The site addressed here poses a mixed chemical problem: nonpolar side chains lie among acidic and basic ones, on helices and an adjoining loop, so a binder has to cover oily surface while accommodating the charges around it. The target is an HMG box domain-containing protein from Rhizopus, possibly a single domain of it, and the binder is a nanobody (VHH). All structures and binding outcomes come from a computational model that scores predicted interfaces, and none is measured.

Target sequence: MKTSTRSRSDASKIPRPMNSFMIYRLEKQREIVKECPGANHRDISKIIAKWWKEMSEEEKQSYRTKALMARHEHSQR

Starting nanobody: EVQLQASGGGFVQPGGSLRLSCAASGATDNVVITGWFRQAPGKEREFVSAILNFDGDRHYYADSVKGRFTISRDNSKNTVYLQMNSLRAEDTATYYCAWLGRRSGGTLTVYWGQGTQVTVSS

Co-folded model of the target and the binder:
Amino acid sequence: MKTSTRSRSDASKIPRPMNSFMIYRLEKQREIVKECPGANHRDISKIIAKWWKEMSEEEKQSYRTKALMARHEHSQR
Amino acid sequence: EVQLQASGGGFVQPGGSLRLSCAASGATDNVVITGWFRQAPGKEREFVSAILNFDGDRHYYADSVKGRFTISRDNSKNTVYLQMNSLRAEDTATYYCAWLGRRSGGTLTVYWGQGTQVTVSS
Repeated sequence: MKTSTRSRSDASKIPRPMNSFMIYRLEKQREIVKECPGANHRDISKIIAKWWKEMSEEEKQSYRTKALMARHEHSQR
Repeated sequence: EVQLQASGGGFVQPGGSLRLSCAASGATDNVVITGWFRQAPGKEREFVSAILNFDGDRHYYADSVKGRFTISRDNSKNTVYLQMNSLRAEDTATYYCAWLGRRSGGTLTVYWGQGTQVTVSS
């Protein structure tokens, strides 16, 4: 039974808009790497995921708004 | 508010050693990265070393200090150390410790300690 991984061959050309966590992670990774350029990106990503998990729904709201705006821009011509 | 105090600087001959300390006070429950930075006169601040505090501390070093400097943390205290061996003239700088953590709204905040001067003699 095929589980649809075949379409992934073009995934870099068919982007999905980033969800709120992905926007947060990209933003914080850029900030932390700027301050600590020697740090392993995988370890930085673990810290960011922990921060996201600890954030309240209210704290996450600005990133949900950014995700909605990114989806809107993606749908525009 | 987090406050950081860096100490242990001084004057040393090339090849010598110094140990810097960075003690933190205040609300530190979200401290996950503590680092050392340095700034020589007329130059931009540069990264020296960092310790990431999660399962099994992770240690990072700038290429210029690898093998000579060792960062460590006291598990029972909010204190981070930088052991500096085989010091060279180019290590002369003001050394700052910094706490990198999360604040409300998920914002990254960097708290800086006062600097401590390290001078490696010519």

Residues are numbered sequentially along each chain, not by an antibody scheme. Every change is made in the binder, on the best design so far, and is judged against that design.

Trial 1 puts threonine in place of Arg58, in CDR2, and is expected to hurt binding. The arginine forms a salt bridge with the target's Asp43, whereas the threonine variant cannot be placed on the target with confidence. A short, neutral side chain probably cannot replace that charge pair, and Arg58 stays.

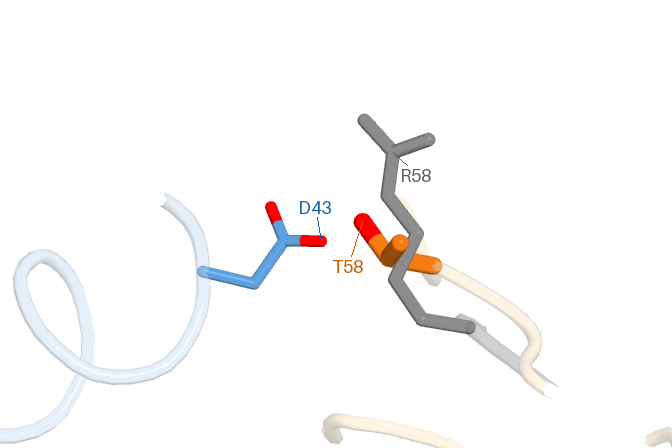
Threonine in place of Arg58 is shown beside the target's Asp43, with the old side chain gray, the new one orange and the target residue blue. Each close-up shows one of several predicted models, with close polar atoms joined by dashes; only those that persist from model to model count as bonds in the text.

In trial 2, tyrosine in place of Leu108, in CDR3, gives a design predicted to bind more weakly. Leucine rests against the target's Lys28, Glu31, Ile32 and Trp51, where even the charged residues offer nonpolar stretches of side chain. No reliable binding mode emerges with tyrosine, whose rigid ring may fit this surface poorly. Leucine is retained.

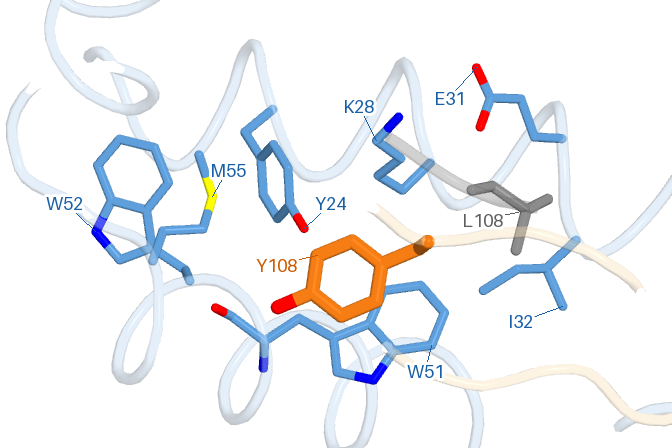
Tyrosine in place of Leu108, among target residues including Lys28, Glu31, Ile32 and Trp51.

Trial 3, with asparagine in place of Leu52 in CDR2, is inferior by the score and is set aside. Leucine makes a hydrophobic contact with the target's Ile47. The modelled complex is uncertain after the change, but a polar amide is plausibly a poor partner for an isoleucine side chain, which offers it no hydrogen bond.

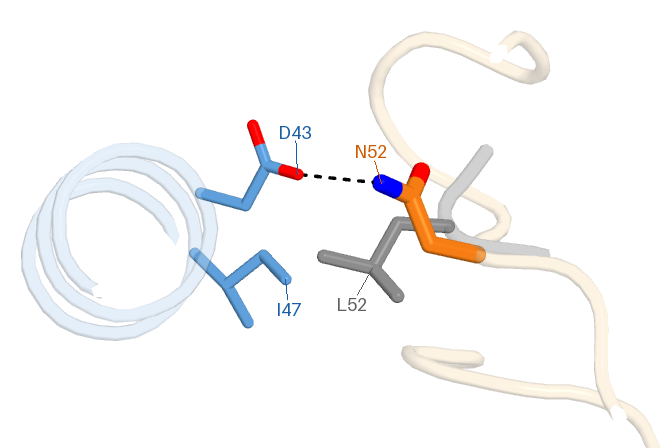
Asparagine in place of Leu52, near the target's Asp43 and Ile47.

Trial 4 places isoleucine in CDR3 in place of Arg102, and predicted binding is about the same. Arginine lies against the target's Trp51 and forms a salt bridge with its Glu54, while isoleucine keeps only the tryptophan contact. This suggests that the salt bridge adds little overall, as is common when water competes for the charges. With nothing gained, Arg102 remains.

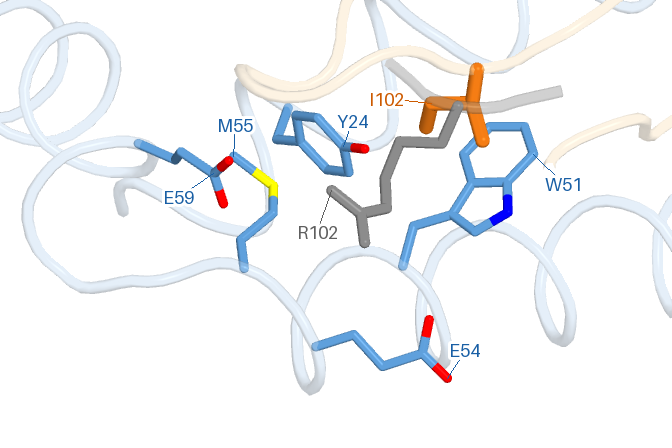
Isoleucine in place of Arg102, with target residues including Trp51 and Glu54.

With tyrosine in place of Gly106, also in CDR3, the design in trial 5 is predicted to bind more tightly. Glycine only grazes the target's Tyr24, Lys28 and Met55. Tyrosine lies against the target's Trp51, Met55 and Glu59, hydrogen-bonds to Glu54 and uses its backbone to bond to Lys28. The added coverage appears to outweigh the loss of a backbone hydrogen bond from the binder's Gly105 to the target's Glu59. Tyr106 is carried forward.

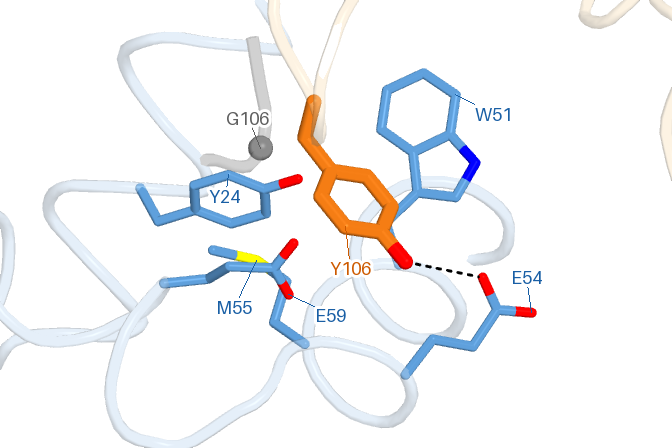
Tyrosine in place of Gly106, with the target's Tyr24, Trp51, Glu54, Met55 and Glu59.

Trial 6 tests tryptophan in place of Leu108, which is predicted to diminish binding greatly. In the best design so far, this leucine touches the target's Lys28, Glu31 and Trp51. The tryptophan variant yields no trustworthy arrangement of the two proteins, possibly because the broad indole cannot sit where leucine does. The change is dropped.

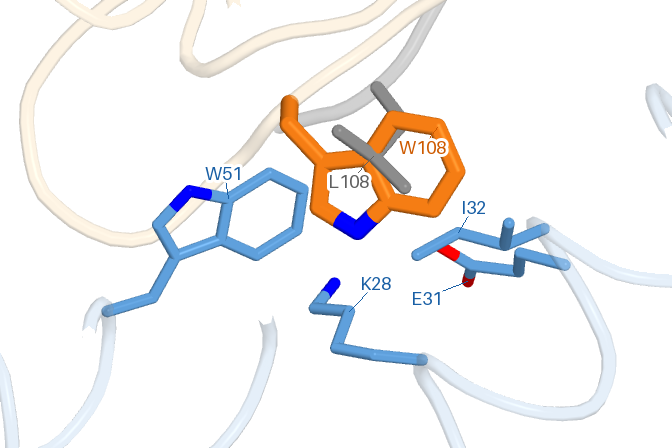
Tryptophan in place of Leu108, with the target's Lys28, Glu31, Ile32 and Trp51.

Valine in place of Ile33, in CDR1, is expected to make a much stronger binder in trial 7. Isoleucine contacts the target's Ile32 and Cys36, and valine, one carbon smaller, contacts Glu35 and Cys36, where a helix gives way to a loop. In addition, the binder's Val32 now reaches the target's Ile32, and the binder's Ala50 reaches the target's Cys36. Trimming the side chain seems to let its neighbours settle closer while keeping the position nonpolar. Val33 joins Tyr106 in the best design so far.

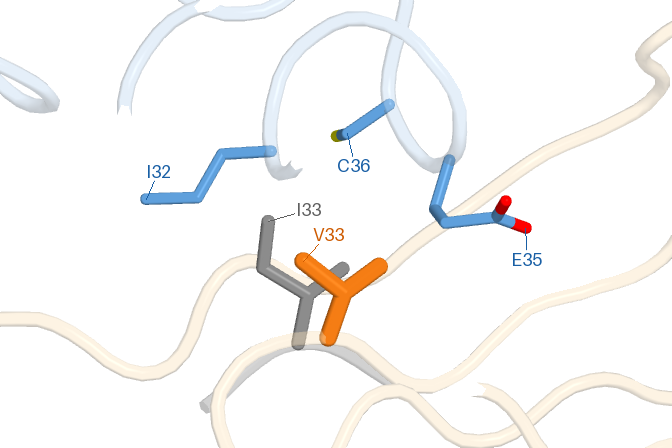
Valine in place of Ile33, with the target's Ile32, Glu35 and Cys36.

Trial 8 puts leucine in place of Asn53, in CDR2, and leaves predicted binding essentially unchanged. Both side chains make only glancing contact with the target's Ile47, so the added hydrophobic surface probably has little to cover. Asn53 is kept.

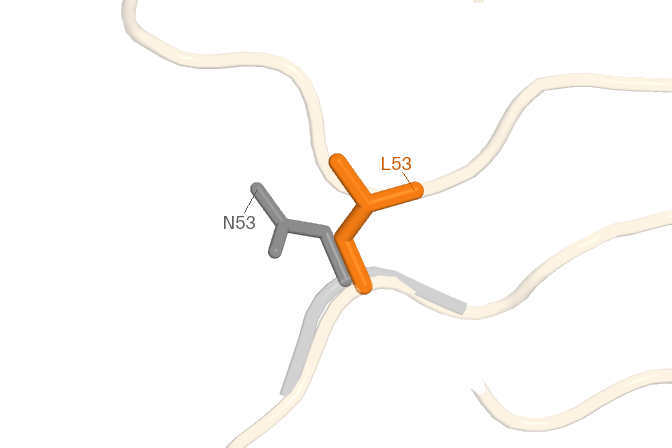
Leucine in place of Asn53, with no target residue near enough to be drawn.

In trial 9, leucine in place of Tyr106 is about level by the score. Leucine keeps the backbone hydrogen bond to the target's Lys28 and the contact with Glu59, and it trades the target's Trp51, Glu54 and Met55 for Tyr63. Elsewhere, the binder's Arg102 regains its salt bridge with the target's Glu54, and the backbone of the binder's Gly105 bonds to the target's Tyr24. These gains may offset the losses, implying that the aromatic ring is not essential. Tyr106 stays.

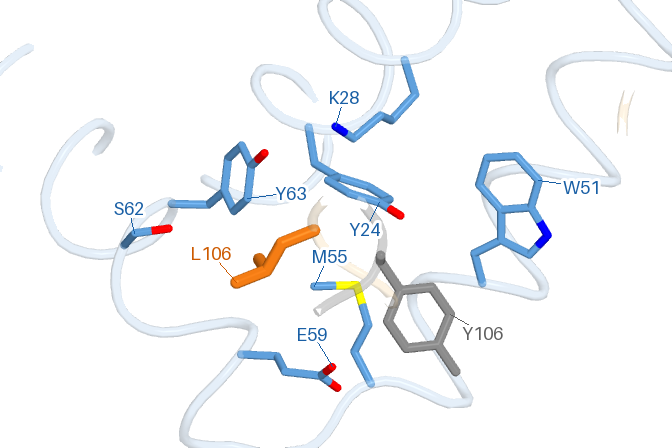
Leucine in place of Tyr106, among target residues including Lys28, Trp51, Glu59 and Tyr63.

Trial 10, with phenylalanine in place of Arg58, is expected to give a weaker binder. The ring touches the target's Asp43 but cannot form arginine's salt bridge, and the binder's Tyr106 no longer rests against the target's Glu54. Bulk alone appears to be a poor substitute for positive charge beside this carboxylate, and the change is discarded.

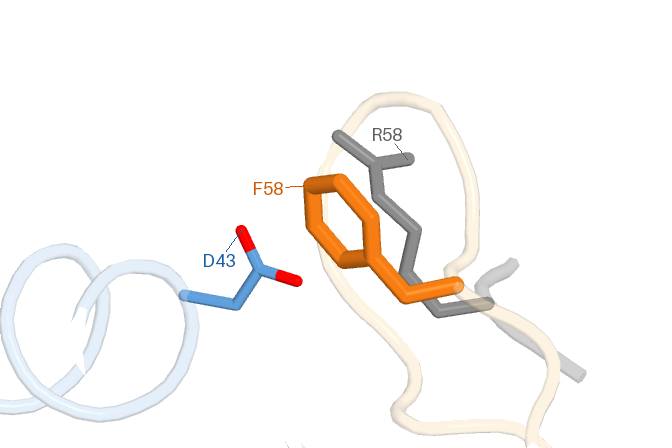
Phenylalanine in place of Arg58, beside the target's Asp43.

Isoleucine in place of Leu108, in trial 11, is expected to hurt binding severely. The two isomers touch the same target residues, Lys28, Glu31 and Trp51, so their direct contacts do not explain the result. Elsewhere, the binder's Ala50, Leu100 and Tyr106 lose the target's Cys36, Ile32 and Trp51, respectively, although CDR3 gains interactions with the target's Tyr24, Glu54 and Tyr63. Branching next to the backbone may shift the loop enough to loosen nonpolar packing. Leu108 remains.

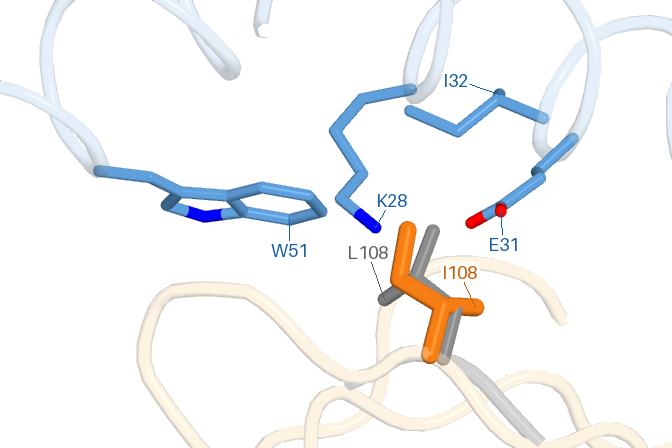
Isoleucine in place of Leu108, with the target's Lys28, Glu31, Ile32 and Trp51.

Trial 12 puts aspartate in place of Arg58, and the design is predicted to bind far more weakly. The salt bridge with the target's Asp43 gives way to two negative charges close together, which are likely to repel. The binder's Tyr106 also loses its hold on the target's Trp51 and Glu54, while the binder's Arg102 pairs with that glutamate. The change is not kept.

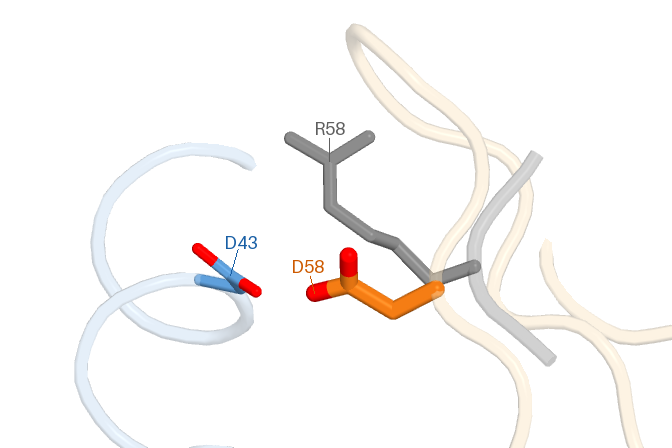
Aspartate in place of Arg58, beside the target's Asp43.

Lysine in place of Arg58 makes no appreciable difference to predicted binding in trial 13. Lysine preserves the salt bridge with the target's Asp43. Set beside the threonine, phenylalanine and aspartate variants, this suggests that the position needs a positive charge on a long side chain, and that either basic residue can supply it. Arginine is retained.

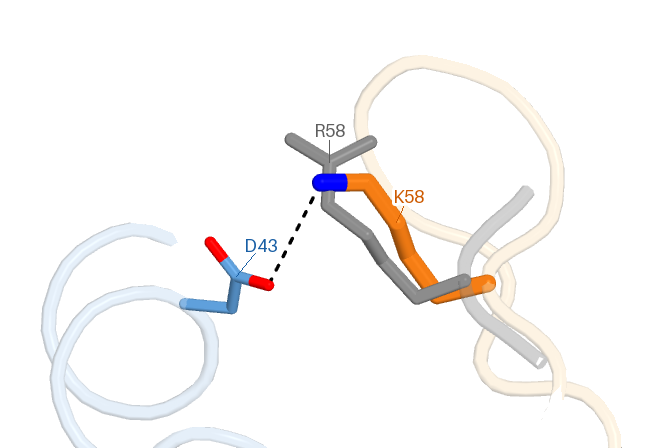
Lysine in place of Arg58, beside the target's Asp43.

Trial 14, with arginine in place of Leu108, is far inferior by the score. Arginine finds no stable partner, giving up leucine's contacts with the target's Lys28, Glu31 and Trp51, and the nanobody shifts on the site. Its Val31 now meets the target's Ile47 and Trp51, but its Val32 leaves the target's Ile32 and Trp51, and its Val33 leaves the target's Cys36. A long, charged side chain seems unable to take over leucine's close fit, and the change is rejected.

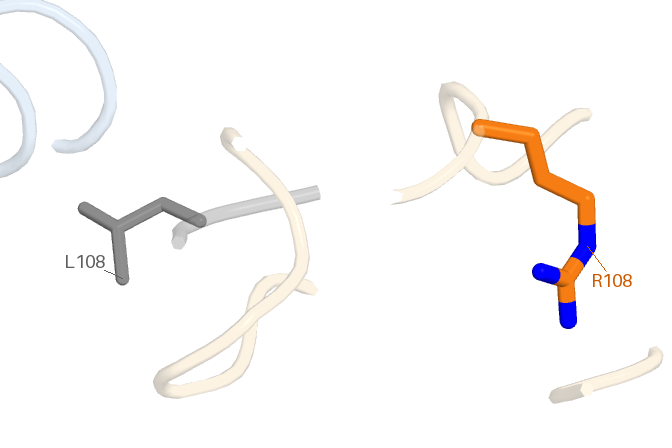
Arginine in place of Leu108, with the old binder laid onto the new pose and no target residue near enough to be drawn.

In trial 15, phenylalanine in place of Ala50, in CDR2, is predicted to diminish binding sharply. Alanine touches the target's Cys36, and phenylalanine reaches Ala39 as well, with further gains for the binder's Arg58, Tyr60 and Arg102. However, the binder's Val32, Val33 and Tyr60 lose the target's Ile32, Glu35 and Cys36, respectively. The large ring may act as a wedge, making contacts of its own while holding its neighbours away. Ala50 stays.

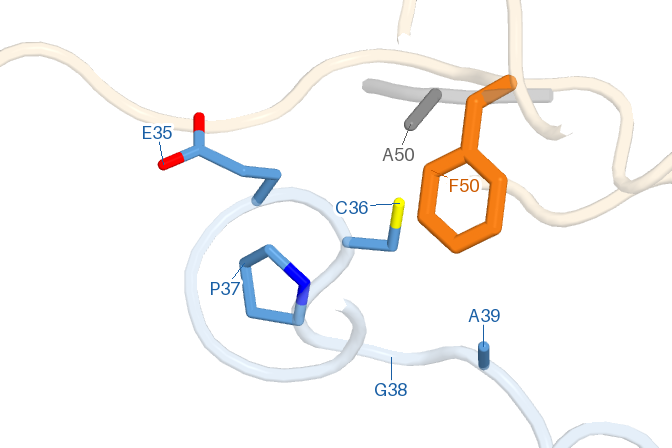
Phenylalanine in place of Ala50, with the target's Glu35, Cys36, Pro37, Gly38 and Ala39.

Aspartate in place of Leu100, in CDR3, is expected to make a much weaker binder in trial 16. Leucine lies against the target's Ile32 and Glu35, whereas the aspartate variant has no dependable predicted placement. A carboxylate here would presumably both remove nonpolar contact and face a like charge on the glutamate. Leucine is kept.

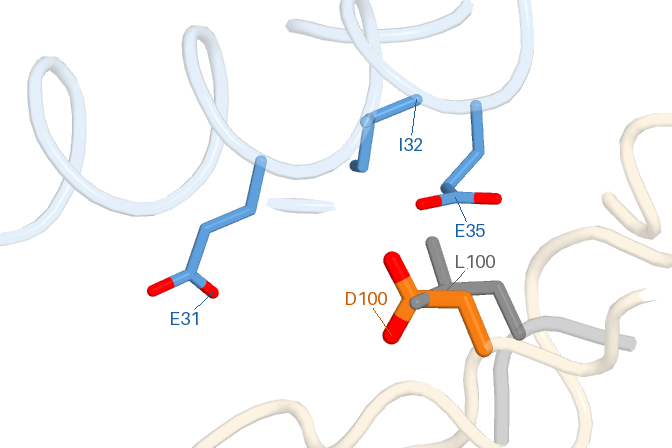
Aspartate in place of Leu100, with the target's Glu31, Ile32 and Glu35.

Trial 17 tests isoleucine in place of Leu100, and the design is predicted to bind much more weakly. Isoleucine keeps the contact with the target's Glu35 but misses the target's Ile32, and the binder's Val33 loses touch with that glutamate. Hydrophobicity alone is apparently not enough: leucine branches farther from the backbone, which may give it the necessary reach. The change is dropped.

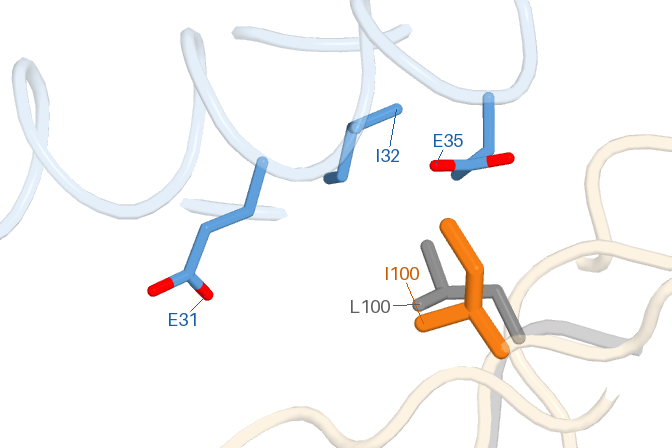
Isoleucine in place of Leu100, with the target's Glu31, Ile32 and Glu35.

In trial 18, phenylalanine in place of Gly101, in CDR3, is expected to help binding. Neither residue makes lasting contact with the target, so direct contacts do not explain the gain. The backbone of the binder's Tyr106 does acquire a hydrogen bond to the target's Tyr24, and replacing a flexible glycine may favor a useful loop shape, though this is conjecture. Phe101 is carried forward.

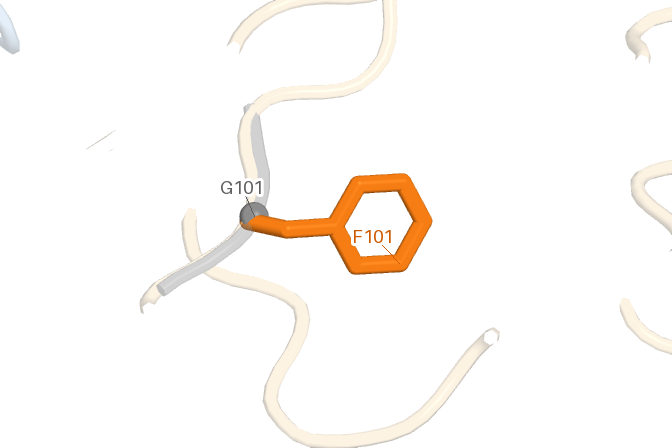
Phenylalanine in place of Gly101, with no target residue near enough to be drawn.

The best design overall has valine in place of Ile33, phenylalanine in place of Gly101 and tyrosine in place of Gly106. It is predicted to bind far more tightly than the starting nanobody, and its interface is modelled with confidence.

Final nanobody: EVQLQASGGGFVQPGGSLRLSCAASGATDNVVVTGWFRQAPGKEREFVSAILNFDGDRHYYADSVKGRFTISRDNSKNTVYLQMNSLRAEDTATYYCAWLFRRSGYTLTVYWGQGTQVTVSS

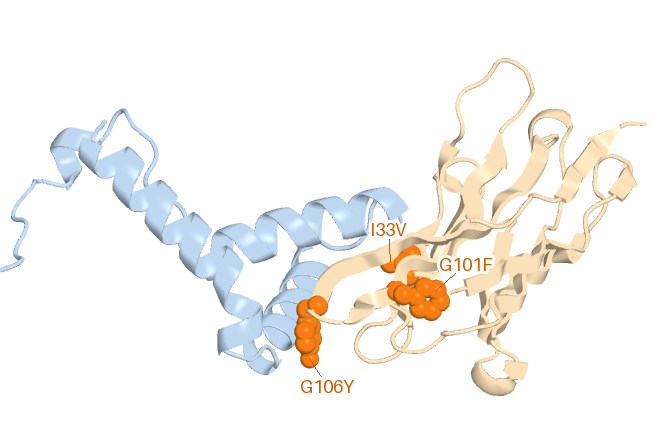
The whole final complex, with the target pale blue, the binder pale orange and the side chains that differ from the start as orange spheres.

Against this target, the predictions favor a closely fitted nonpolar surface supported by a well-placed positive charge. Leucine is preferred at binder position 100, against the target's Ile32 and Glu35, and at 108, against the target's Lys28, Glu31 and Trp51. Near the target's Cys36 they favor small side chains, valine at binder position 33 and alanine at 50. The target's Ile47 suits a hydrophobic partner at 52, and its Asp43 calls for arginine or lysine at 58. Binder position 106 benefits from a substantial side chain, with tyrosine and leucine about equal, and phenylalanine is preferred to glycine at 101, perhaps indirectly. Positions 53 and 102 each tolerate the one substitution tried. The binder's Val32, Phe37, Phe47, Phe54, Tyr60 and Val110 also line the modelled interface, but their preferences are untested.

The predictions disfavor a neutral or, especially, an acidic residue at binder position 58, a polar amide at 52, a bulky ring at 50 or 108, and aspartate at 100 or arginine at 108. At those two leucines even isoleucine carries a large predicted cost, so side-chain shape appears to matter there as well as hydrophobicity.